Designing an antibody Fv against elongation factor Tu

The target is elongation factor Tu from Epilithonimonas, possibly a single domain of it: MERKPDFKAQITYFSSYKSGLTSPFSSGFRCVLRFPFINKDFFCIQNYIDTELVFPGENVTTNISVLDNIKDLYKGLDFELFLNTVKIGEGVITEVYLSSSST

The starting Fv, with VH and VL each numbered sequentially: VH: EVQLVESGGGLVKPGGSLRLSCAASGFTFSSYYMHWVRQTPEKRLEWVATIGNDGNNKYFPDSVKGRFTISRDNAKNSLYLQMNSLRAEDTAVYYCARGMRRGIKLISAVLEVWGQGTTVTVSS VL: DIVMTQTPLSLSVTPGQPASISCKSSQRLVDHNGKTHLNWYLQKPGQSPQLLIYYVSDRASGVPDRFSGSGSGTDFTLKISRVEAEDVGVYYCMQALQYPFTFGGGTKVEIK

Co-folded model of the target and the binder:
């Protein structure tokens, strides 16, 4: 069962020095998504567009599916990513897909 | 025809420098992660460096970190390894290698295509 | 660093017989998604290494199905179901779970 993406983003994952993680992330990777203006964390699934692997410290373009209803997304919106309680990276929305637009 | 051709190897004294080149052809060079791997006289394989497809994301083992630098020129389809402060233990055949793609997606850590190698000898 | 240990150091095989090569890692090679980052390379006499197997069991393009990979955790095996003369060379396993990427010491396969 495939979930349709809500938005496309550019993500920078923190280096191993910062996150303590050494293993790569693969497409289908689940993590916690945090936006600065929403007082709620979301689970999300990442599907990398041009690569199957992203090592800590790398940048990637990804489709993101949020595992809850979400509104008011827009191009240029920043967000943070967490694995459990560890912040693993940051991103910016580059495209919002039709069902998730801010209108 | 996919080809990787290394050059720039030779005999050098300890403390010297060499610059290796890898000329790529037959594929879209700018779309692939590139690597250097060396093979010692004892036939052990040692990973030496990795560079991302756009020239970002550079990685080295501690044994060469600070002495070697990796770069690429995507307009010239060329990969480089600058080796400084060379030591006897750097003596090896140096291969360039191309990461894998499966469909449109990179599998950066799978070394799918290898060049023929260039020999570096570090000796008094 | 992850240490990769191959056994045996060499094999002498009668043509048409099977061969089995073991690779053990000093830690598990499984990533955050459950993918296992173990690859196999073959270096034929006088040639550069070539990719055989990635992700434990996925054959590279053009690799015959007599080559198969298996294993999990820290224990991995490359099998050749019926060894042919062209299979002679040194086989290397490699972990790509984390930097620095590391290779096993190699297993030389010869025809008896």
């Amino acid at each position: 069962m495939e979930r349709k993406p809500d938005f496309k983003a550019q993500i920078t994952y923190f280096s191993s020095y910062k996150s303590g993680l050494t293993s790569p992330f693969s497409s289908g990777f689940r993590c916690v998504l945090r936006f600065p203006f929403i007082n709620k964390d979301f689970f999300c699934i990442q599907n990398y567009i041009d690569t199957e692997l992203v090592f800590p410290g790398e940048n990637v373009t990804t489709n993101i599916s949020v595992l809850d209803n979400i509104k008011d997304l827009y191009k240029g919106l920043d967000f943070e990513l967490f694995l459990n309680t560890v912040k693993i990276g940051e991103g910016v929305i580059t495209e919002v897909y039709l069902s998730s637009s801010s209108t | 025809e996919v080809q990787l051709v290394e050059s720039g190897g030779g005999l050098v004294k300890p403390g010297g420098s060499l610059r290796l080149s890898c000329a790529a052809s037959g594929f879209t060079f700018s779309s692939y992660y590139m690597h250097w791997v060396r093979q010692t006289p004892e036939k052990r394989l040692e990973w030496v460096a990795t560079i991302g497809n756009d020239g970002n994301n550079k990685y080295f083992p501690d044994s060469v970190k600070g002495r070697f630098t990796i770069s690429r020129d995507n307009a010239k389809n060329s990969l480089y390894l600058q080796m400084n402060s060379l030591r006897a233990e750097d003596t090896a055949v140096y291969y360039c290698a191309r990461g894998m793609r499966r469909g449109i997606k990179l599998i950066s850590a799978v070394l799918e295509v290898w060049g023929q190698g260039t020999t570096v000898t570090v000796s008094s | 660093d992850i240490v990769m240990t191959q056994t045996p150091l060499s094999l002498s095989v009668t043509p048409g017989q099977p061969a089995s090569i073991s690779c053990k890692s000093s830690q598990r090679l499984v990533d955050h998604n459950g993918k296992t980052h173990l690859n196999w390379y073959l270096q034929k006499p006088g040639q550069s290494p070539q990719l055989l197997i990635y992700y434990v069991s996925d054959r590279a393009s053009g690799v015959p199905d007599r080559f198969s990979g298996s294993g999990s955790g820290t224990d991995f095996t490359l099998k050749i179901s019926r060894v042919e003369a062209e299979d002679v060379g040194v086989y290397y396993c490699m972990q790509a779970l984390q930097y620095p990427f590391t290779f096993g010491g190699g297993t030389k396969v010869e025809i008896k």

All structures and binding effects described here come from computation, and none has been measured.

Design 1. VH Leu106 rests against target Thr51, while its backbone hydrogen-bonds to target Asp50, Thr51 and Glu52. How would you rate VH Leu106Thr: helpful, harmful or neutral? Prediction: Neutral, so the starting Fv remains the baseline. Threonine keeps the backbone bonds but gives up the packing, and VL His37 loses contact with target Pro24. The backbone bonds may matter more here than leucine's bulk.

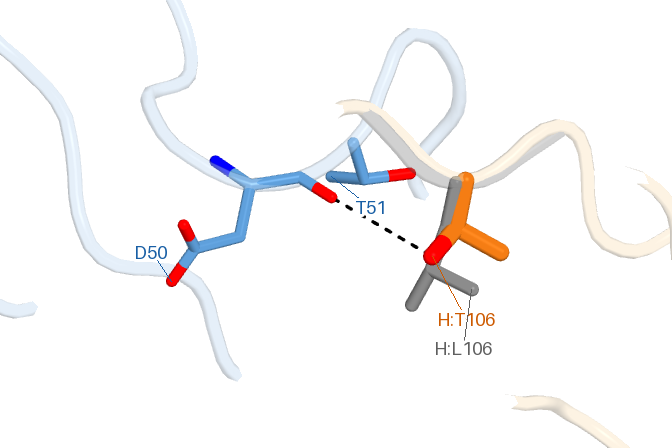
VH Leu106Thr beside target Asp50 and Thr51, with the old side chain gray, the new one orange and target residues blue. These views use one predicted model apiece and draw its polar contacts as dashes; the text goes by what most predictions agree on, which may be fewer bonds.

Design 2. VH Ser108 only grazes target Leu53 and Phe55. With VH Ser108Ala, does the binder become less sticky? Prediction: Yes, less sticky, and serine stays. No reliable bound structure emerges, so the contacts cannot explain why removing the hydroxyl is costly.

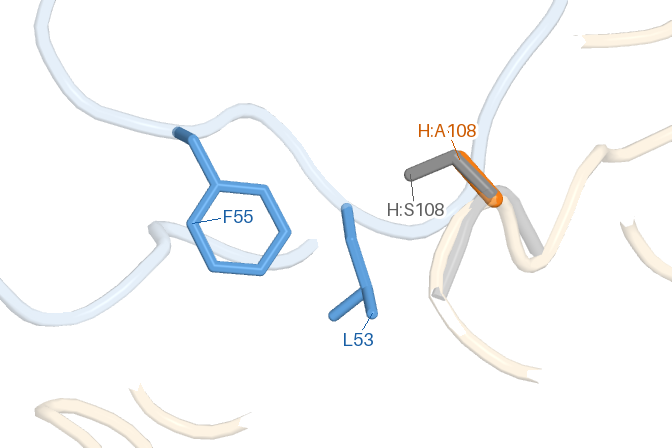
VH Ser108Ala near target Leu53 and Phe55.

Design 3. VH Lys105 lies along target Ile49 through Glu52 and hydrogen-bonds to the backbone of target Tyr48. Would you expect VH Lys105Met to strengthen, weaken or preserve binding? Prediction: Preserves it, by this estimate, and the baseline stands. Methionine loses the hydrogen bond but covers the same stretch, suggesting that lysine's long hydrocarbon stem does much of the work.

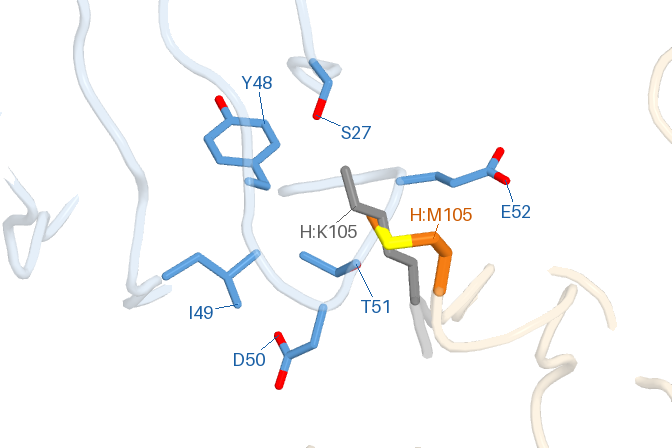
VH Lys105Met with target Ser27 and Tyr48 through Glu52.

Design 4. VH Leu106 sits against target Thr51, and VL His32 nestles among target Leu21, Ser23, Phe25, Phe29 and Leu83. Does VH Leu106Arg + VL His32Phe help, hurt or make no difference? Prediction: It helps, and both replacements enter the baseline. Arginine keeps the backbone bonds and adds packing against target Asp50, while phenylalanine meets the same neighbors as histidine. A positive charge plausibly suits the acidic stretch and a nonpolar ring the greasy pocket, but neither can be credited alone.

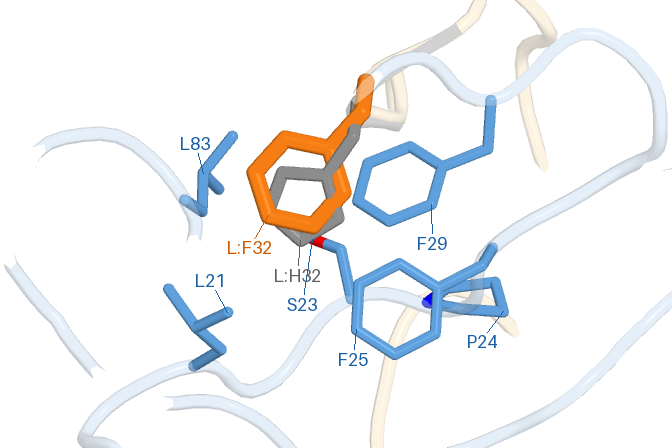
VL His32Phe among target Leu21, Ser23, Pro24, Phe25, Phe29 and Leu83.

Design 5. VL Lys35 hardly reaches target Glu52, and VL Tyr55 only brushes target Glu52 and Leu53. Is the binder less sticky with VL Lys35Arg + VL Tyr55Phe? Prediction: No, it becomes stickier, and both are carried forward. Arginine forms a salt bridge with target Glu52, and the new phenylalanine settles against target Leu53. The gain could come from charge pairing, nonpolar packing or both.

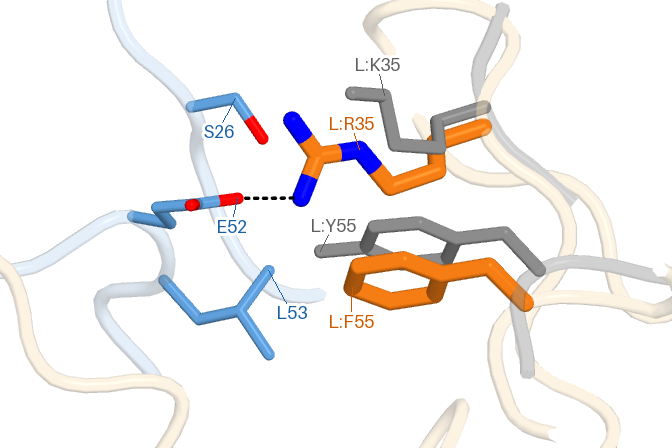
VL Lys35Arg + VL Tyr55Phe near target Ser26, Glu52 and Leu53.

Design 6. VH Arg102 forms a salt bridge with target Glu52, and VL Phe55 touches target Leu53. What is your best estimate for VH Arg102Gln + VL Phe55Tyr: stronger, weaker or unchanged binding? Prediction: Weaker, so neither is kept. Glutamine finds no lasting contact, and tyrosine merely skims the target. Losing the salt bridge and loosening the packing are both plausible causes.

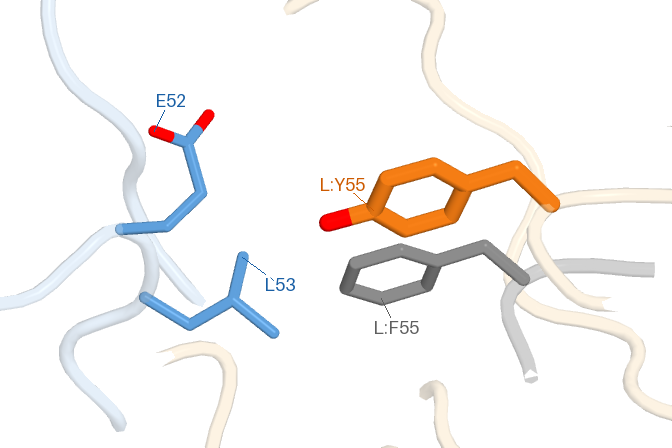
VL Phe55Tyr beside target Glu52 and Leu53.

Design 7. VL Phe55 leans on target Leu53, and VL Phe101 on the target's own Phe55. How would you rate VL Phe55Arg + VL Phe101Met? Prediction: It hurts greatly, and the baseline stands. Arginine gains a salt bridge with target Glu52, but the packing of both rings is gone, and methionine makes no stable contact. Another charge pair apparently cannot make up for those nonpolar contacts.

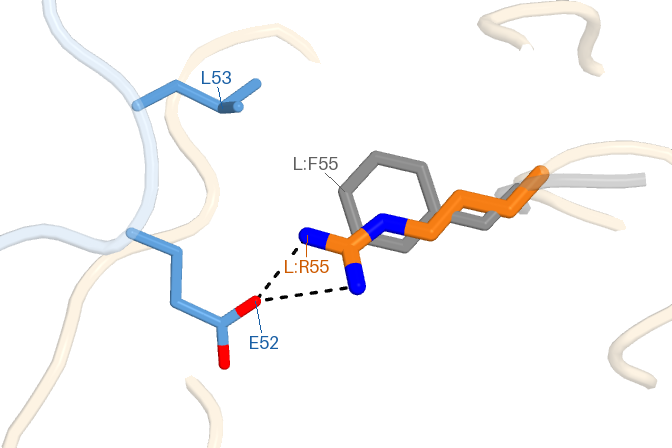
VL Phe55Arg beside target Glu52 and Leu53.

Design 8. VL Arg35 pairs with the negative charge of target Glu52. Does VL Arg35Glu make the binder less sticky? Prediction: Yes, far less sticky, so arginine stays. The modelled complex is too uncertain to show new contacts, but repulsion is a likely cause, since an acid now replaces the partner of another acid.

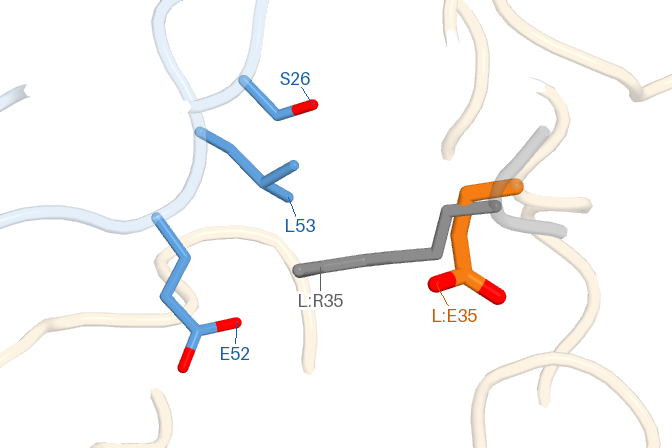
VL Arg35Glu with target Ser26, Glu52 and Leu53.

Design 9. VH Arg102 has its salt bridge to target Glu52, while VL Gln98 touches and hydrogen-bonds to target Thr22. Does VH Arg102Lys + VL Gln98Thr strengthen, weaken or preserve binding? Prediction: Weakens it, by this estimate, and both are dropped. Lysine has no steady hold on the target, and threonine keeps the packing without the hydrogen bond. VH Lys105 picks up a salt bridge to target Glu52, yet this does not compensate. The reach of the original side chains may matter.

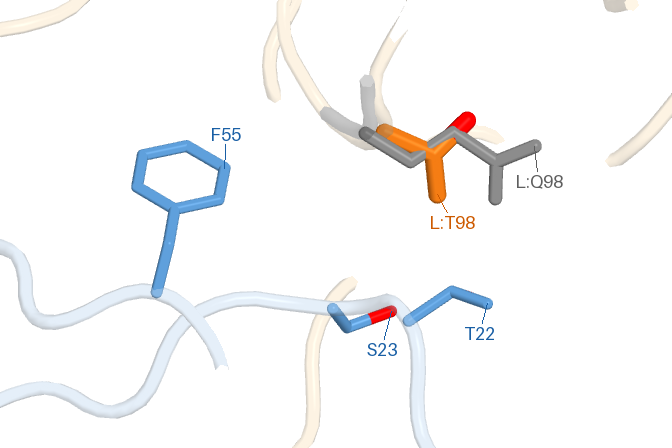
VL Gln98Thr near target Thr22, Ser23 and Phe55.

Design 10. VH Ser108 lightly touches target Phe55, as does VL Leu97, which also skims target Thr22 through Pro24. Is VH Ser108Ile + VL Leu97Val helpful, harmful or neutral? Prediction: Very harmful, leaving the baseline unchanged. Isoleucine gains packing against target Phe55, and valine remains peripheral. However, VH Arg106 loses a salt bridge to target Asp50 and VH Ile107 leaves target Leu53, so the branched side chain may be disturbing their loop, CDR-H3. Valine's share is unknown.

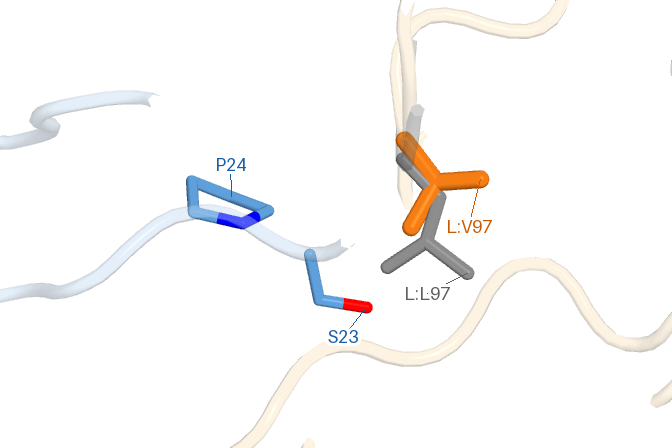
VL Leu97Val beside target Ser23 and Pro24.

Design 11. VH Ala109 sits against target Phe55. With VH Ala109Asn, does the binder become less sticky? Prediction: No, it becomes stickier, and this is the new baseline. Asparagine reaches both target Leu53 and Phe55, and VH Tyr59 regains a hydrogen bond to target Glu58 that was lost in design 4. Meanwhile VH Ile107, VL His37 and VL Phe55 give up their packing against target Leu53. The larger side chain may fill this space better, with its neighbors adjusting around it.

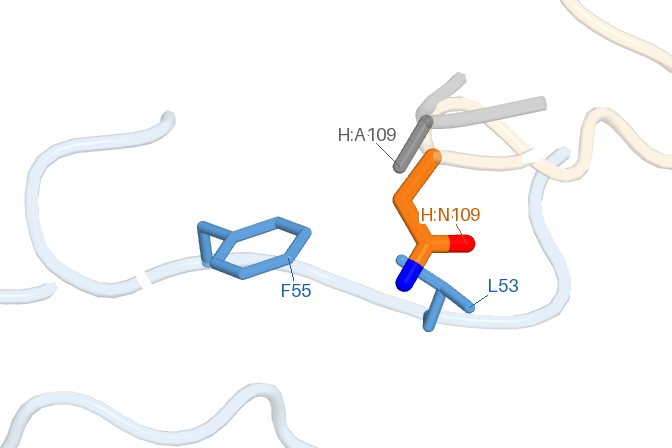
VH Ala109Asn beside target Leu53 and Phe55.

Design 12. VH Asn109 spans target Leu53 and Phe55, and VL Tyr99 also presses on that phenylalanine. What is your estimate of binding with VH Asn109Asp + VL Tyr99Glu? Prediction: Much weaker, so neither is kept. Aspartate retains only target Phe55, glutamate has no stable partner, and VH Tyr59 loses its hydrogen bonds to target Pro56 and Glu58. Negative charges probably fit poorly at a nonpolar patch flanked by acids, and losing the tyrosine ring may add to the cost.

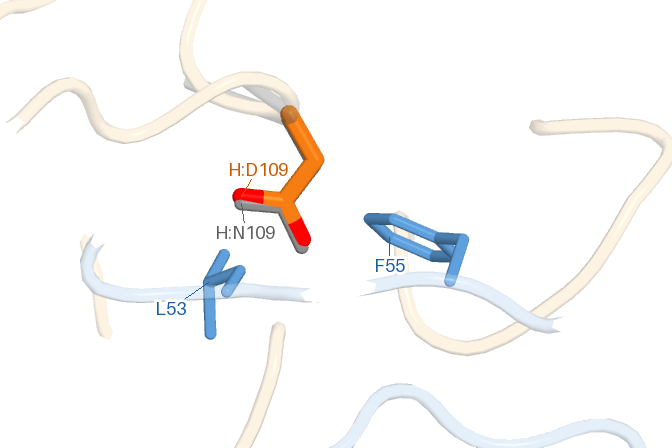
VH Asn109Asp beside target Leu53 and Phe55.

Design 13. VH Lys105 bonds to the backbone of target Tyr48 and runs along target Asp50 through Glu52, while VL Ala96 just grazes target Phe55. How would you rate VH Lys105Asn + VL Ala96Tyr? Prediction: It hurts greatly, and the baseline stands. No dependable bound arrangement is found, so any explanation is tentative. Asparagine may lack the reach that lysine and methionine share, or tyrosine may be too large for alanine's space.

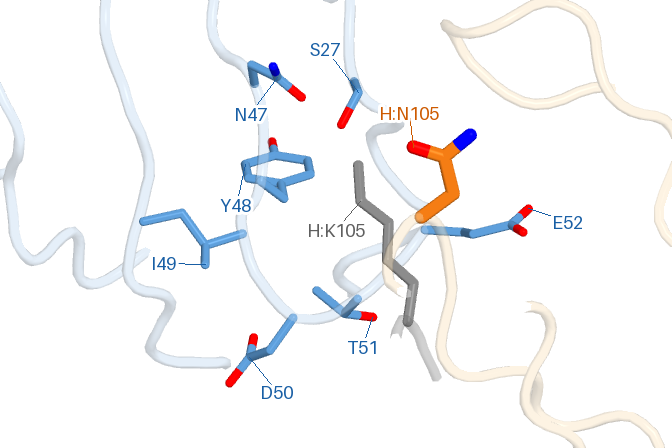
VH Lys105Asn, overlaid on the baseline's pose, with target Ser27 and Asn47 through Glu52.

Design 14. VL Phe32 occupies the pocket lined by target Leu21, Phe25, Phe29 and Leu83, and VL His37 touches target Pro24. Is the binder less sticky with VL Phe32Arg + VL His37Arg? Prediction: Yes, far less sticky, and both are discarded. VL Arg32 hardly engages the pocket. VL Arg37 meets target Leu53 and forms a salt bridge with target Glu52, but VH Arg102 loses its own. Placing a charge at the greasy pocket is a likely part of the penalty.

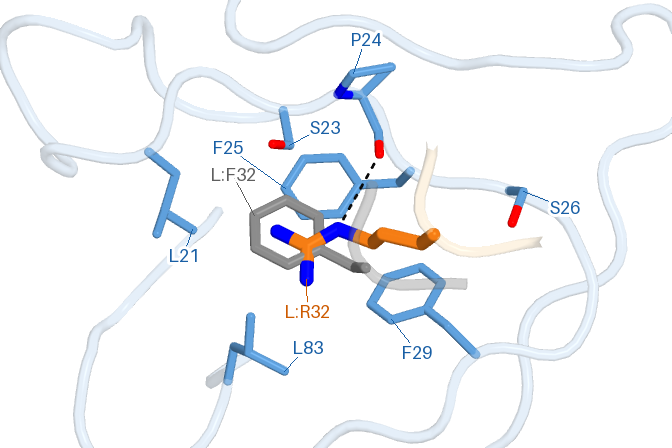
VL Phe32Arg with target Leu21, Ser23 through Ser26, Phe29 and Leu83.

Design 15. VH Ile107 lies against target Glu52, and VL Asp31 against target Pro24. Would VH Ile107His + VL Asp31Ile strengthen, weaken or preserve binding? Prediction: Weakens it, by this estimate, so the baseline stays. Both contacts survive, and histidine adds a hydrogen bond to target Glu52. However, the VH Arg102 salt bridge disappears, as does the bond from VH Tyr59 to target Glu58. Histidine may be displacing a better partner of target Glu52.

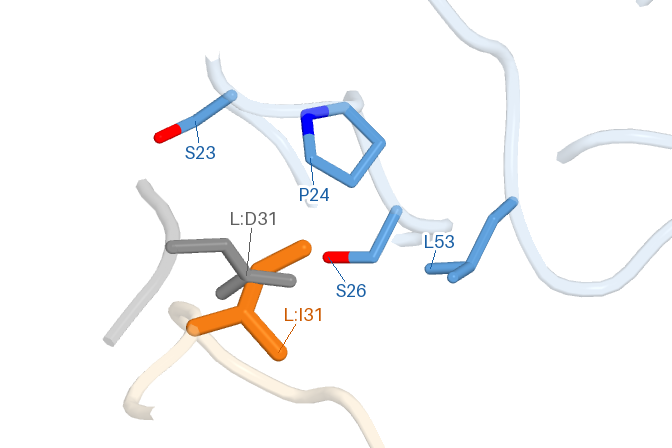
VL Asp31Ile near target Ser23, Pro24, Ser26 and Leu53.

Design 16. VH Ser108 sits at the edge of target Leu53 and Phe55, and VL Phe32 fills the pocket around target Phe25. Does VH Ser108Lys + VL Phe32Leu help, hurt or change nothing? Prediction: It hurts greatly, and neither is carried forward. Lysine bonds to the backbone of target Leu53, touches target Phe55 and forms a salt bridge with target Glu58, while leucine falls short of target Leu21 and Ser23. A less filled pocket, or a loop that needs serine, may outweigh the added contacts.

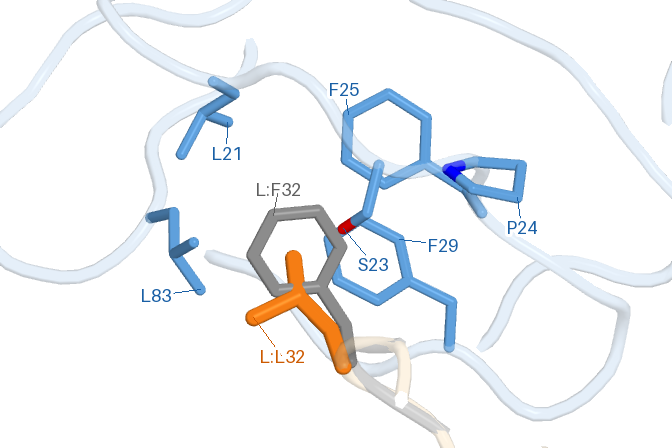
VL Phe32Leu among target Leu21, Ser23, Pro24, Phe25, Phe29 and Leu83.

Design 17. VH Asn57 touches target Glu58, and VH Tyr59 hydrogen-bonds to that residue and to the backbone of target Pro56. Does VH Asn57Arg + VH Tyr59Phe make the binder less sticky? Prediction: No, about equally sticky, and the baseline is retained. Both new side chains rest against target Glu58. Arginine bonds to the backbone of target Gly57, perhaps offsetting the bonds lost with tyrosine's hydroxyl.

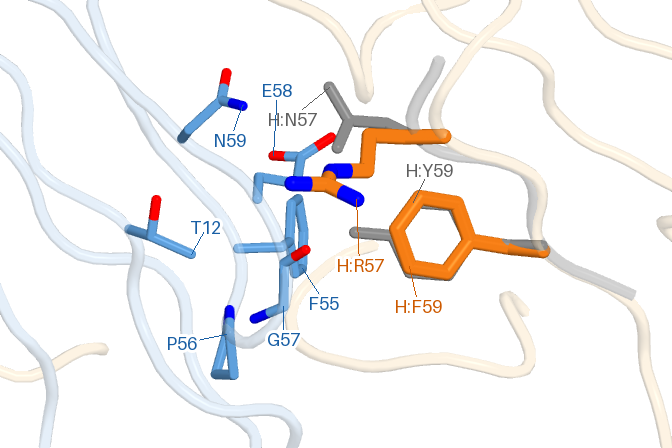
VH Asn57Arg + VH Tyr59Phe with target Thr12 and Phe55 through Asn59.

Design 18. VL Ala96 makes only glancing contact with target Phe55. What is your best estimate for VL Ala96Leu: stronger, weaker or preserved binding? Prediction: Much weaker, so alanine stays. Leucine engages the target no better, while the VH Arg102 contact shifts from target Glu52 to Thr51 and VH Tyr59 loses its bond to target Glu58. The extra bulk probably acts indirectly, by pushing on the neighboring VH loops.

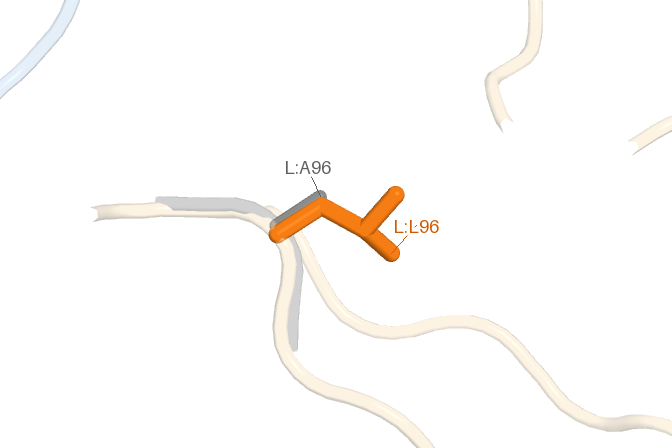
VL Ala96Leu, with no target residue near enough to be drawn.

The best overall is design 11, which carries VH Leu106Arg + VH Ala109Asn + VL His32Phe + VL Lys35Arg + VL Tyr55Phe. It is predicted to bind far better than the starting Fv, with moderate confidence in the modelled interface.

Its sequence is: VH: EVQLVESGGGLVKPGGSLRLSCAASGFTFSSYYMHWVRQTPEKRLEWVATIGNDGNNKYFPDSVKGRFTISRDNAKNSLYLQMNSLRAEDTAVYYCARGMRRGIKRISNVLEVWGQGTTVTVSS VL: DIVMTQTPLSLSVTPGQPASISCKSSQRLVDFNGRTHLNWYLQKPGQSPQLLIYFVSDRASGVPDRFSGSGSGTDFTLKISRVEAEDVGVYYCMQALQYPFTFGGGTKVEIK

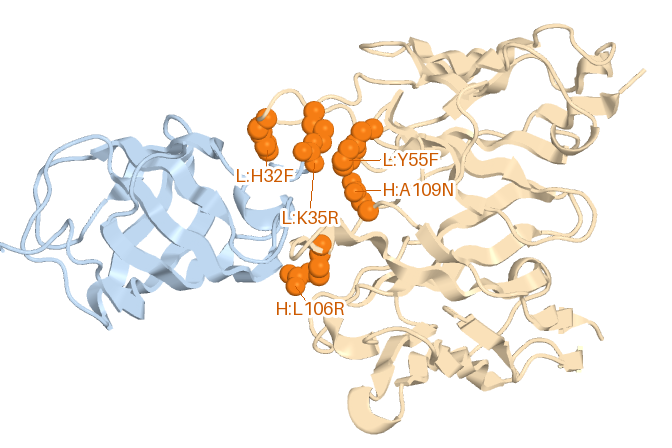
The whole final complex, with the target pale blue, the binder pale orange and side chains that differ from the start as orange spheres.

What does this target want from a binder? Along its acidic stretch, the predictions favor long, positive side chains: VH Arg102 and VL Arg35 at target Glu52, and VH Arg106 at target Asp50. Backbone hydrogen bonds from VH position 106 anchor this region, and VH position 105 accepts either lysine or methionine.

At the nonpolar surfaces, the predictions favor aromatic rings, with VL Phe32 in the pocket around target Phe25, and VL Tyr99 and VL Phe101 against target Phe55. Neutral VH Asn109 beside target Leu53 and Phe55 is the only gain traced to a single replacement, and most other preferences rest on paired changes. Polar side chains complete the rim, where VH Tyr33 and VH Tyr59 bond to target Glu58, VL Gln98 to target Thr22, and VL Asn33 to the backbone of target Ser26 and Ser27.

The predictions argue against adding acids near target Glu52 or Phe55, putting a charge in the greasy pocket, enlarging VL Ala96 or replacing VH Ser108. Those last two residues scarcely touch the target, yet they appear to support the loops that do.